One arginine stands out on this surface. It begins a strand whose other exposed residues are mostly greasy, and it offers a positive charge beside a tryptophan and two lysines. The surface belongs to 3-oxoacyl-acyl-carrier-protein reductase from Pseudomonadota, an enzyme of fatty acid synthesis, and the challenger is a 63-residue minibinder. Every structure and every binding outcome here comes from a prediction model; no assay has measured any of them.

Target sequence: MDLKLDERVALVTGSSKGIGEGVARVLAREGAIVIVHGRNKIKTEEVAHDIVAQGGRAHVVIGDLTDDDQVQRLVDDAQAFVKPVEIVINNAGGSGATEDWTTTRPETWAAGYDRNVLAAVRITSRLLPAMREAKWGRIVNISSLAAMMPPFKRPDYAAAKAAMIAMRHLWRRLSLWMVLQ

Starting binder sequence: GSRTSPYLFRAPGHPPVPIVIYSLRDTPEDREIDARILDIVSRALARAAGSEEDATLEEIASN

Structure prediction before any mutation:
């Protein structure tokens, strides 16, 4: 019998290393067509080439998810390789310097939000129309405990990850709104 | 229909990691796909944490 993920097109953001790389490799082993994403072209291509060498299917997109034009281009590429993206794993992001409320500047808060939340929004908002047309899609957000039990340090990261969790409520409201139209 | 499902990944000695999946179209067959996706993500997290055999993933209440 075939794999449940066979022929599904999956984009994993931040998959040139770490958790995202691990997810991409296993998705491919399960039969998915995986789009590997990173900022570093060489490292990202190494992951994709290794997936192909192991008998999987992979493609590469490169871009900074805080740059709207770069996201537009990488999503256009992602949607054109085989068929529109069906599964997106929003894994890219990260914390900045370890600071507290008294030392964390507003610009750091804004950058954390951009890097973690808006990065996912830019990706997801561009992928969602095709998922809706196909009436099938999966959006996965990887968060952190900081979103639920904010530590004293890294309040910017904690707030950004709380927004990632909250997006599920917005997706529920969007789905209801679309049904009522 | 659609479904939004929050999960909590736990591994000994590491902070928990919430994972949220939004599922556009939610049939019994699709739930097997969702379970597979979540298993893949949780195993990648467990490997990164060095705790593959002791890690858990549990759905948490939606509010």
């Amino acid at each position: 019998m075939d794999l449940k993920l066979d022929e599904r097109v999956a984009l994993v953001t931040g998959s040139s290393k770490g958790i995202g790389e691990g997810v991409a490799r296993v998705l491919a082993r399960e039969g998915a067509i995986v789009i590997v994403h990173g900022r570093n072209k060489i490292k990202t291509e190494e992951v994709a080439h290794d997936i192909v060498a192991q008998g999987g299917r992979a493609h590469v997109v490169i871009g900074d998810l805080t740059d709207d034009d770069q996201v537009q281009r990488l999503v256009d590429d992602a949607q054109a390789f085989v068929k529109p993206v069906e599964i997106v794993i929003n894994n890219a992001g990260g914390s900045g310097a370890t600071e507290d409320w008294t030392t964390t500047r507003p610009e750091t808060w804004a950058a954390g939000y951009d890097r973690n939340v808006l990065a996912a929004v830019r990706i997801t908002s561009r992928l969602l129309p095709a998922m809706r047309e196909a009436k099938w899609g999966r959006i996965v957000n990887i968060s952190s405990l900081a979103a639920m039990m904010p530590p004293f340090k890294r309040p910017d990261y904690a707030a950004a990850k709380a927004a990632m969790i909250a997006m599920r409520h917005l997706w529920r409201r969007l789905s209801l709104w679309m049904v009522l139209q | 229909g659609s479904r939004t499902s929050p999960y909590l990944f736990r591994a000994p000695g590491h902070p928990p990691v919430p994972i949220v999946i939004y599922s556009l179209r939610d049939t019994p067959e699709d739930r097997e796909i969702d379970a597979r996706i979540l298993d893949i993500v949780s195993r990648a997290l467990a490997r990164a944490a060095g705790s593959e055999e002791d890690a858990t993933l549990e759905e948490i209440a939606s509010n």

The arginine is the target's Arg138. In the starting model, the binder's second strand pairs with the target strand that Arg138 begins, forming backbone hydrogen bonds with Ile139, Asn141 and Ser143. A loop then crosses the target's Trp136, and the binder's first helix runs from Arg138 and Lys4 toward Val23 and Ile19. The binder's Asp30 and Asp34 both form salt bridges with Arg138.

Each variant below is compared with the working design, which changes only when a variant is predicted to bind better.

## A tyrosine at position 25

Suppose someone claims that the p.Arg25Tyr variant and the working design bind the target about equally. True or false? False: the variant is predicted to bind worse. The binder's Arg25 lies in the loop, packed against the target's Trp136, with its backbone hydrogen-bonded to Arg138 and its charge close to the like charge of Arg8. Tyr25 escapes that like charge but touches Lys135 instead, losing both the tryptophan contact and the backbone bond. Those losses probably outweigh the relief. The working design keeps Arg25.

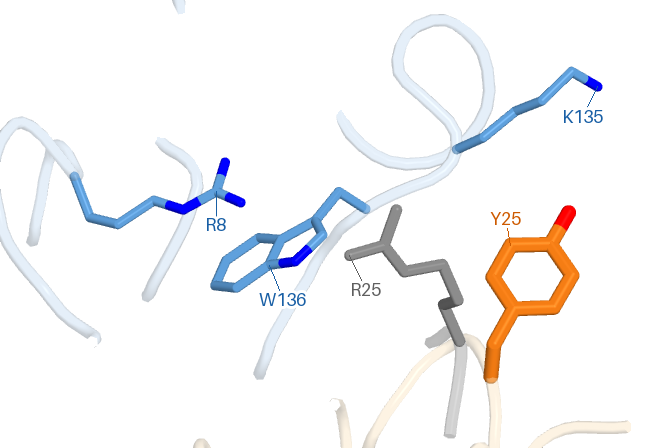
Close-up of p.Arg25Tyr, with the old side chain in gray, the new one in orange and the target's Arg8, Lys135 and Trp136 in blue. Throughout, dashed lines are the polar contacts of just the one model drawn; the description keeps to bonds found in a majority of the models.

## A proline at position 22

Following p.Tyr22Pro, how does the binder compare with the working design? It is predicted to bind far worse. Tyr22 sits in the second strand, where its backbone bonds with the target's Ile139 and its side chain packs on Ile139 and Trp171 and hydrogen-bonds to Ser175. Pro22 has none of these contacts, only a new one with Arg172, and the whole binder shifts in the model. Proline lacks the backbone N–H that strand pairing commonly uses, which likely contributes. Tyr22 stays.

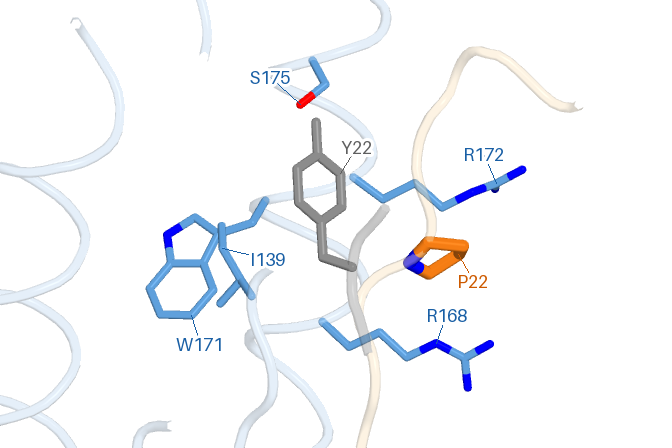
Close-up of p.Tyr22Pro, with the target's Ile139, Arg168, Trp171, Arg172 and Ser175.

## A glutamate at position 22

Is p.Tyr22Glu a good idea or a bad one for binding? A bad one: predicted binding drops by a large margin. This time the backbone bond with the target's Ile139 survives, so a broken strand cannot be the explanation. What disappears is the tyrosine's packing on Ile139 and Trp171 and its hydrogen bond to Ser175; Glu22 packs only on Leu176. A plausible reading is that the smaller, charged side chain does not replace what the aromatic ring supplied. The working design is still the starting one.

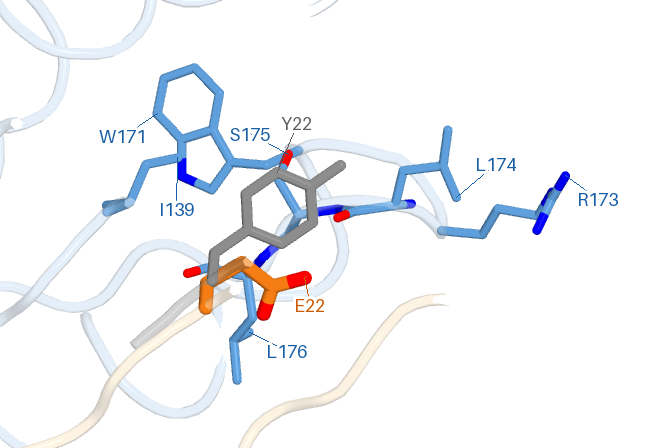
Close-up of p.Tyr22Glu, with the target's Ile139, Trp171, Arg173, Leu174, Ser175 and Leu176.

## A valine at position 44

What is the expected affinity change for the p.Ala44Val variant? An increase. Ala44 lies on the first helix, where it only grazes the target's Ile19, Gly22 and Val23. Val44 packs firmly on all three, while the neighboring Ala48 loses its contact with Ile19. The likely benefit is simple: a larger nonpolar side chain covers more of a nonpolar patch. This substitution is carried forward, so the working design now has Val44.

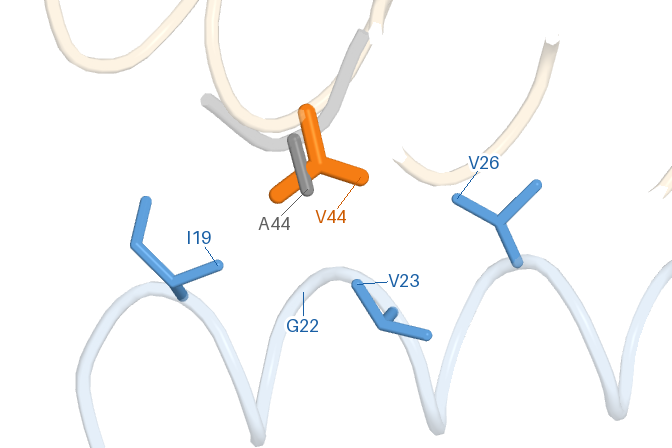
Close-up of p.Ala44Val, with the target's Ile19, Gly22, Val23 and Val26.

## An isoleucine at position 24

Would it be true to say that the p.Leu24Ile variant and the working design bind about equally? True, as far as the prediction can tell. Leu24, in the loop, packs on the target's Met131, Arg132, Trp136 and Gly137, and its backbone bonds with Gly137 and Arg138. Ile24 keeps both backbone bonds and most of the packing, exchanging Arg132 for Lys135. Two nonpolar side chains of similar size seem interchangeable here. Leu24 stays.

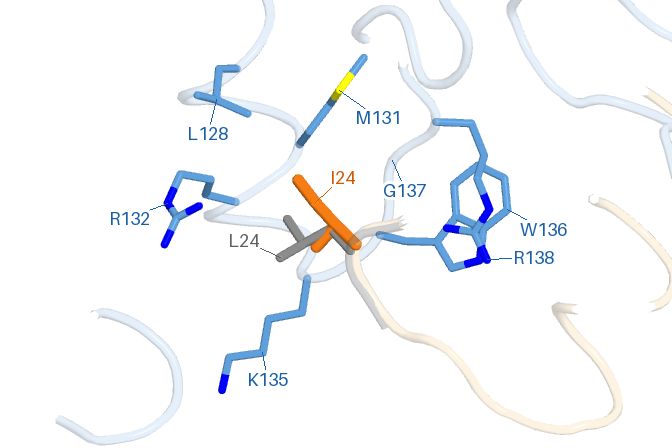
Close-up of p.Leu24Ile, with the target's Leu128, Met131, Arg132, Lys135, Trp136, Gly137 and Arg138.

## A glutamate at position 19

Following p.Ile19Glu, how does the binder compare with the working design? It is predicted to bind far worse. Ile19 is in the second strand and makes only light contact with the target's Val140 and Asn141. Glu19 actually packs on Val140, yet the binder moves, and the backbone bond between its Pro18 and the target's Ser143 is lost. A charge set against a nonpolar valine is a likely source of trouble. Ile19 remains.

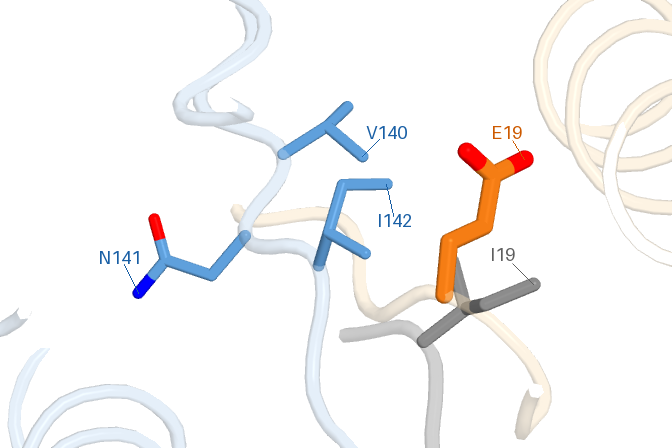
Close-up of p.Ile19Glu, with the target's Val140, Asn141 and Ile142.

## A glutamine at position 37

Is p.Ile37Gln a good idea or a bad one? Bad, and by a wide margin in the prediction. Ile37 sits mid-helix, packed on the target's Leu5, Ile87 and Arg138. Gln37 still reaches Ile87 and Arg138 but lets go of Leu5. The change in contacts looks modest beside the size of the drop; a polar side chain in a mostly nonpolar pocket may account for part of it. Ile37 stays.

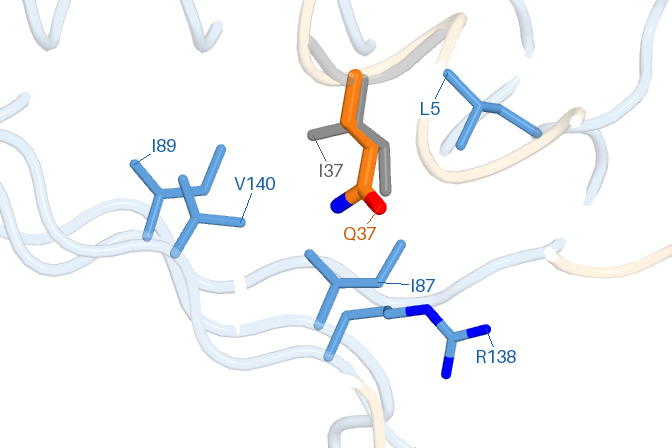
Close-up of p.Ile37Gln, with the target's Leu5, Ile87, Ile89, Arg138 and Val140.

## An alanine at position 25

What affinity change is expected for the p.Arg25Ala variant? None to speak of. Ala25 still packs on the target's Trp136 and keeps its backbone bond to Arg138, the two contacts the tyrosine variant lost. The like charge near Arg8 is gone too, with no predicted gain. It seems the arginine's long side chain matters little, provided the loop holds its place. Arg25 is retained.

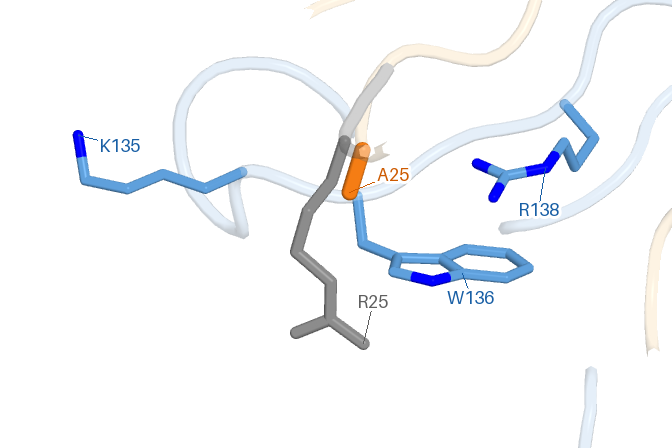
Close-up of p.Arg25Ala, with the target's Lys135, Trp136 and Arg138.

## An alanine at position 37

Back on the helix, do the p.Ile37Ala variant and the working design bind about equally? No: the variant is predicted to bind far worse. Ala37 has no lasting contact with the target, so the packing on Leu5, Ile87 and Arg138 all goes. Alanine is nonpolar, like isoleucine, but probably too small to fill the space. Ile37 stays in the working design.

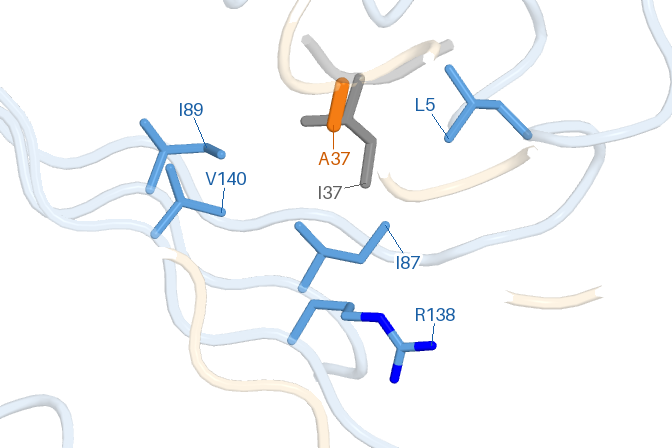
Close-up of p.Ile37Ala, with the target's Leu5, Ile87, Ile89, Arg138 and Val140.

## An asparagine at position 30

Following p.Asp30Asn, how does the binder compare? Comparably, the model predicts. Asp30, at the start of the helix, hydrogen-bonds to the target's Trp136 and forms a salt bridge with Arg138. Asn30 has no charge, so the salt bridge goes, but the hydrogen bond remains and packing on Trp136 is added. Asp34 still pairs with Arg138, which may be why the loss costs so little. Asp30 stays.

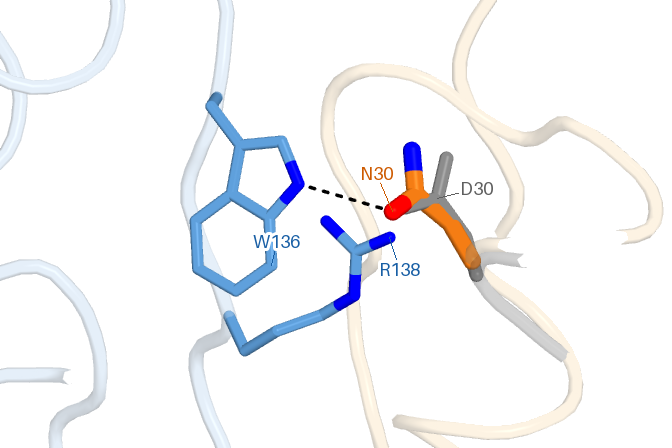
Close-up of p.Asp30Asn, with the target's Trp136 and Arg138.

## A valine at position 36

Is p.Arg36Val a good idea or a bad one? Neither, really: predicted binding holds steady. Arg36, on the helix, packs on the target's Leu5 and forms a salt bridge with Glu30. Val36 gives up the salt bridge, keeps Leu5 and adds packing on Lys4. Nonpolar contact may roughly offset the lost charge pair. Arg36 is kept.

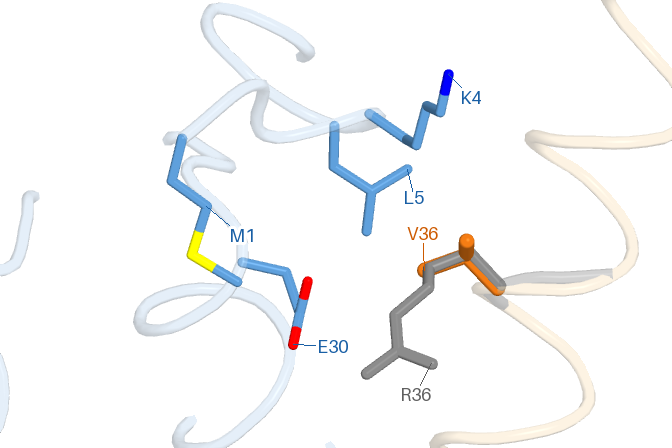
Close-up of p.Arg36Val, with the target's Met1, Lys4, Leu5 and Glu30.

## A methionine at position 43

What is the expected affinity change for the p.Arg43Met variant? Again, essentially none. Arg43 forms a salt bridge with the target's Glu30 from farther along the helix. Met43 cannot, but it packs on Val26 instead. As at position 36, a nonpolar contact appears to stand in for a charged one. The working design keeps Arg43.

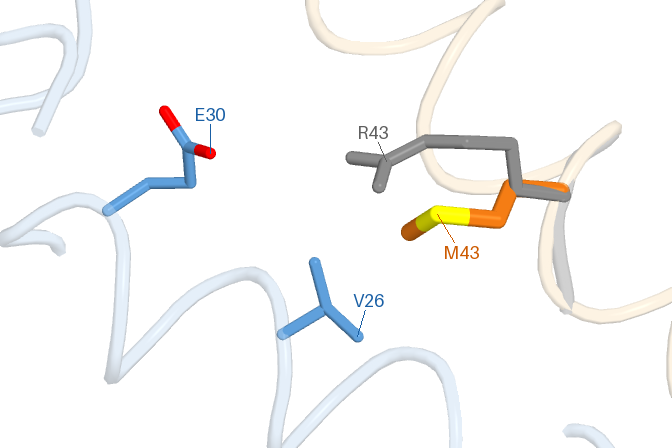
Close-up of p.Arg43Met, with the target's Val26 and Glu30.

## A lysine at position 24

Suppose the p.Leu24Lys variant is said to bind about as well as the working design. True or false? True, according to the prediction. Lys24 no longer packs on the target's Met131 and Arg132, but it touches Lys135, holds Trp136 and Gly137, and retains both backbone bonds. Those shared contacts may be what matters, since the positive charge near Lys135 brings no predicted penalty. Leu24 stays.

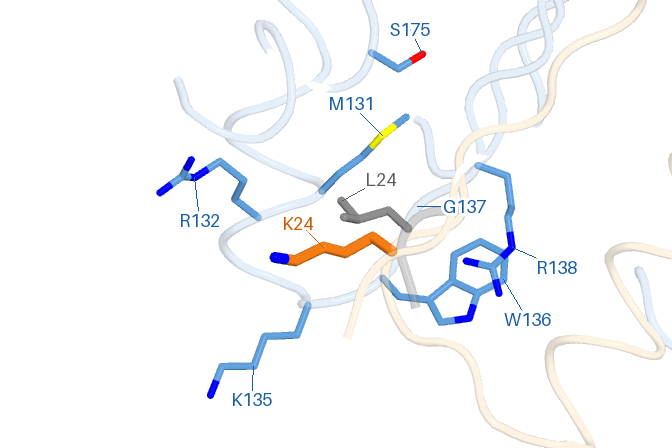
Close-up of p.Leu24Lys, with the target's Met131, Arg132, Lys135, Trp136, Gly137, Arg138 and Ser175.

## A leucine at position 34

Following p.Asp34Leu, how does the binder compare with the working design? It is predicted to bind worse. Asp34 packs on the target's Arg138 and forms a salt bridge with it. Leu34 has no steady contact with the target, and in this model Asp30 loses its own salt bridge with Arg138 as well. Leaving that arginine without either charged partner is a likely cost. Asp34 stays.

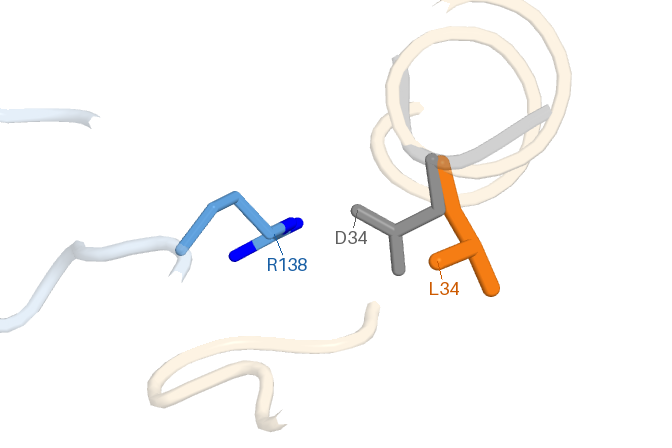
Close-up of p.Asp34Leu, with the target's Arg138.

## An alanine at position 16

Is p.Pro16Ala a good idea or a bad one for binding? Neither; the prediction is about level. Pro16 lies in the loop before the second strand and has no steady contact with the target, and the same holds for Ala16. With little at stake at the interface, little change is unsurprising. Pro16 stays.

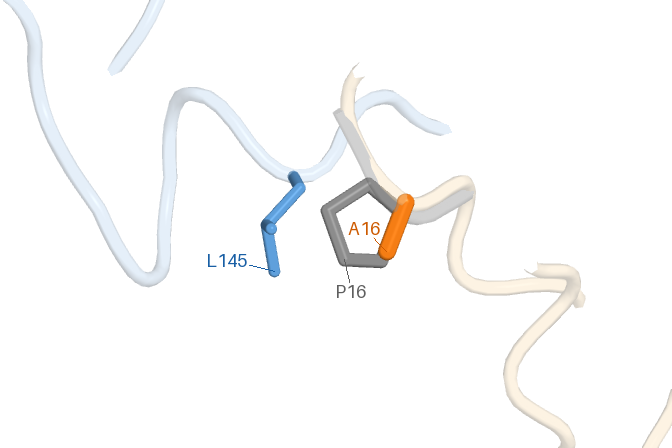
Close-up of p.Pro16Ala, with the target's Leu145.

## A lysine at position 22

What affinity change is expected for p.Tyr22Lys? An increase. In the working design, Tyr22 packs on the target's Ile139 and Ser175 and hydrogen-bonds to Ser175. Lys22 gives up Ser175 but keeps Ile139, including the backbone bond, and its side chain reaches Met178 and Gln181, with a hydrogen bond to the backbone of Met178. That added polar contact, made by a long side chain, may explain the gain. The working design now carries both Val44 and Lys22.

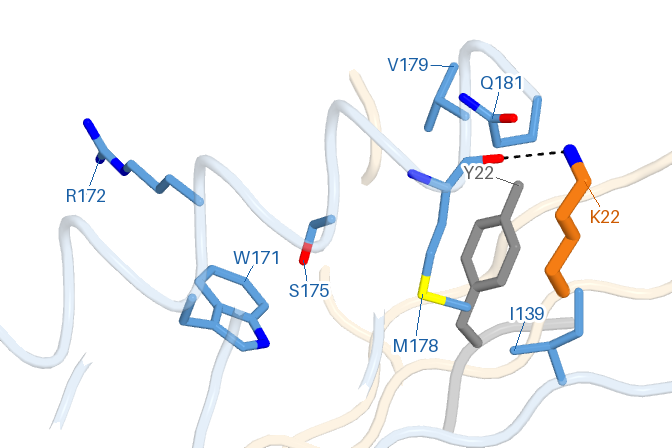
Close-up of p.Tyr22Lys, with the target's Ile139, Trp171, Arg172, Ser175, Met178, Val179 and Gln181.

## A tryptophan at position 23

Do the p.Ser23Trp variant and the working design bind the target about equally? No: the variant is predicted to bind far worse. Ser23, at the end of the second strand, packs on the target's Arg138 and hydrogen-bonds to it. Trp23 still packs there but loses the hydrogen bond, and the binder's Val41 loses its contact with Val23. The ring is probably too bulky for a place that held a small polar side chain. Ser23 stays.

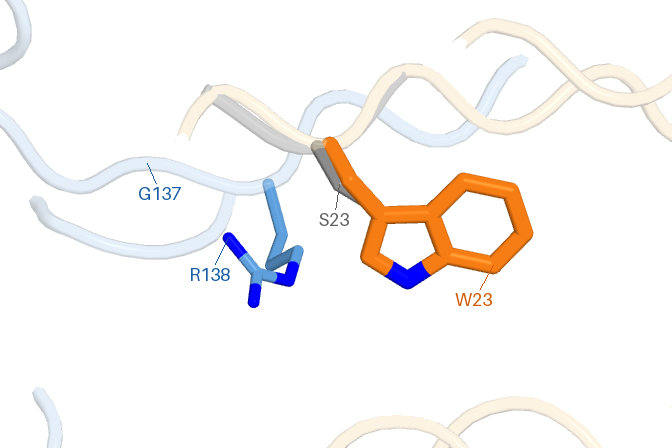
Close-up of p.Ser23Trp, the old binder laid onto the new pose, with the target's Gly137 and Arg138.

## A phenylalanine at position 37

Following p.Ile37Phe, how does the binder compare with the working design? It is predicted to bind far worse. Phe37 keeps all the contacts of Ile37, with the target's Leu5, Ile87 and Arg138, and even adds Leu27. Elsewhere, though, Lys22 loses its packing on Met178 and its hydrogen bond there. The larger ring may fit only by disturbing the rest of the interface, though the contacts do not prove it. Ile37 stays.

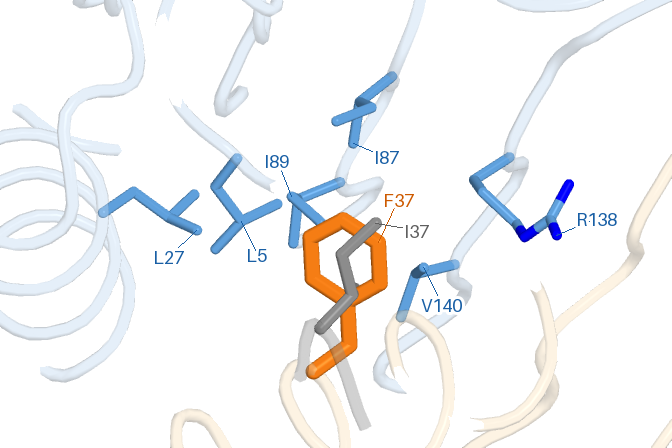
Close-up of p.Ile37Phe, with the target's Leu5, Leu27, Ile87, Ile89, Arg138 and Val140.

## The overall best

The best design overall is the start with p.Tyr22Lys/p.Ala44Val, predicted to bind far better than the starting binder.

Final binder sequence: GSRTSPYLFRAPGHPPVPIVIKSLRDTPEDREIDARILDIVSRVLARAAGSEEDATLEEIASN

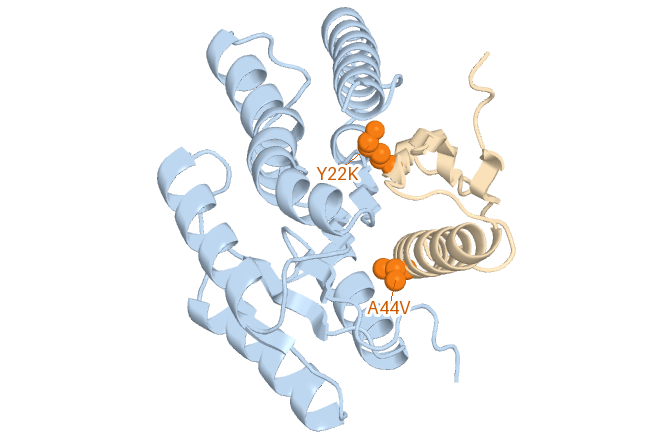
The whole final complex, with the target in pale blue, the binder in pale orange and the side chains that differ from the start as orange spheres.

## What this target wants from a binder

The predictions favor a strand that pairs with the target's Ile139, Asn141 and Ser143. At position 22, they favor a long side chain that can reach Met178 while the backbone bond holds; proline and glutamate both fare far worse. At position 19, keep a nonpolar residue rather than glutamate, and at position 23 a small polar one rather than tryptophan.

On the helix, position 37 is the strictest. Isoleucine is favored over a polar, a smaller and a larger replacement alike, so size and polarity both seem to count. Position 44 favors valine over alanine against Ile19, Gly22 and Val23. For Arg138, keep an acid at position 34; the charge at position 30 looks expendable while Asp34 is present.

Other places are forgiving. Position 24 tolerates isoleucine or lysine, position 25 tolerates alanine but not tyrosine, and the salt bridges from positions 36 and 43 to Glu30 can each give way to nonpolar contact. Those two were changed only one at a time, so losing both remains an open question, as does whether any of these designs binds in reality.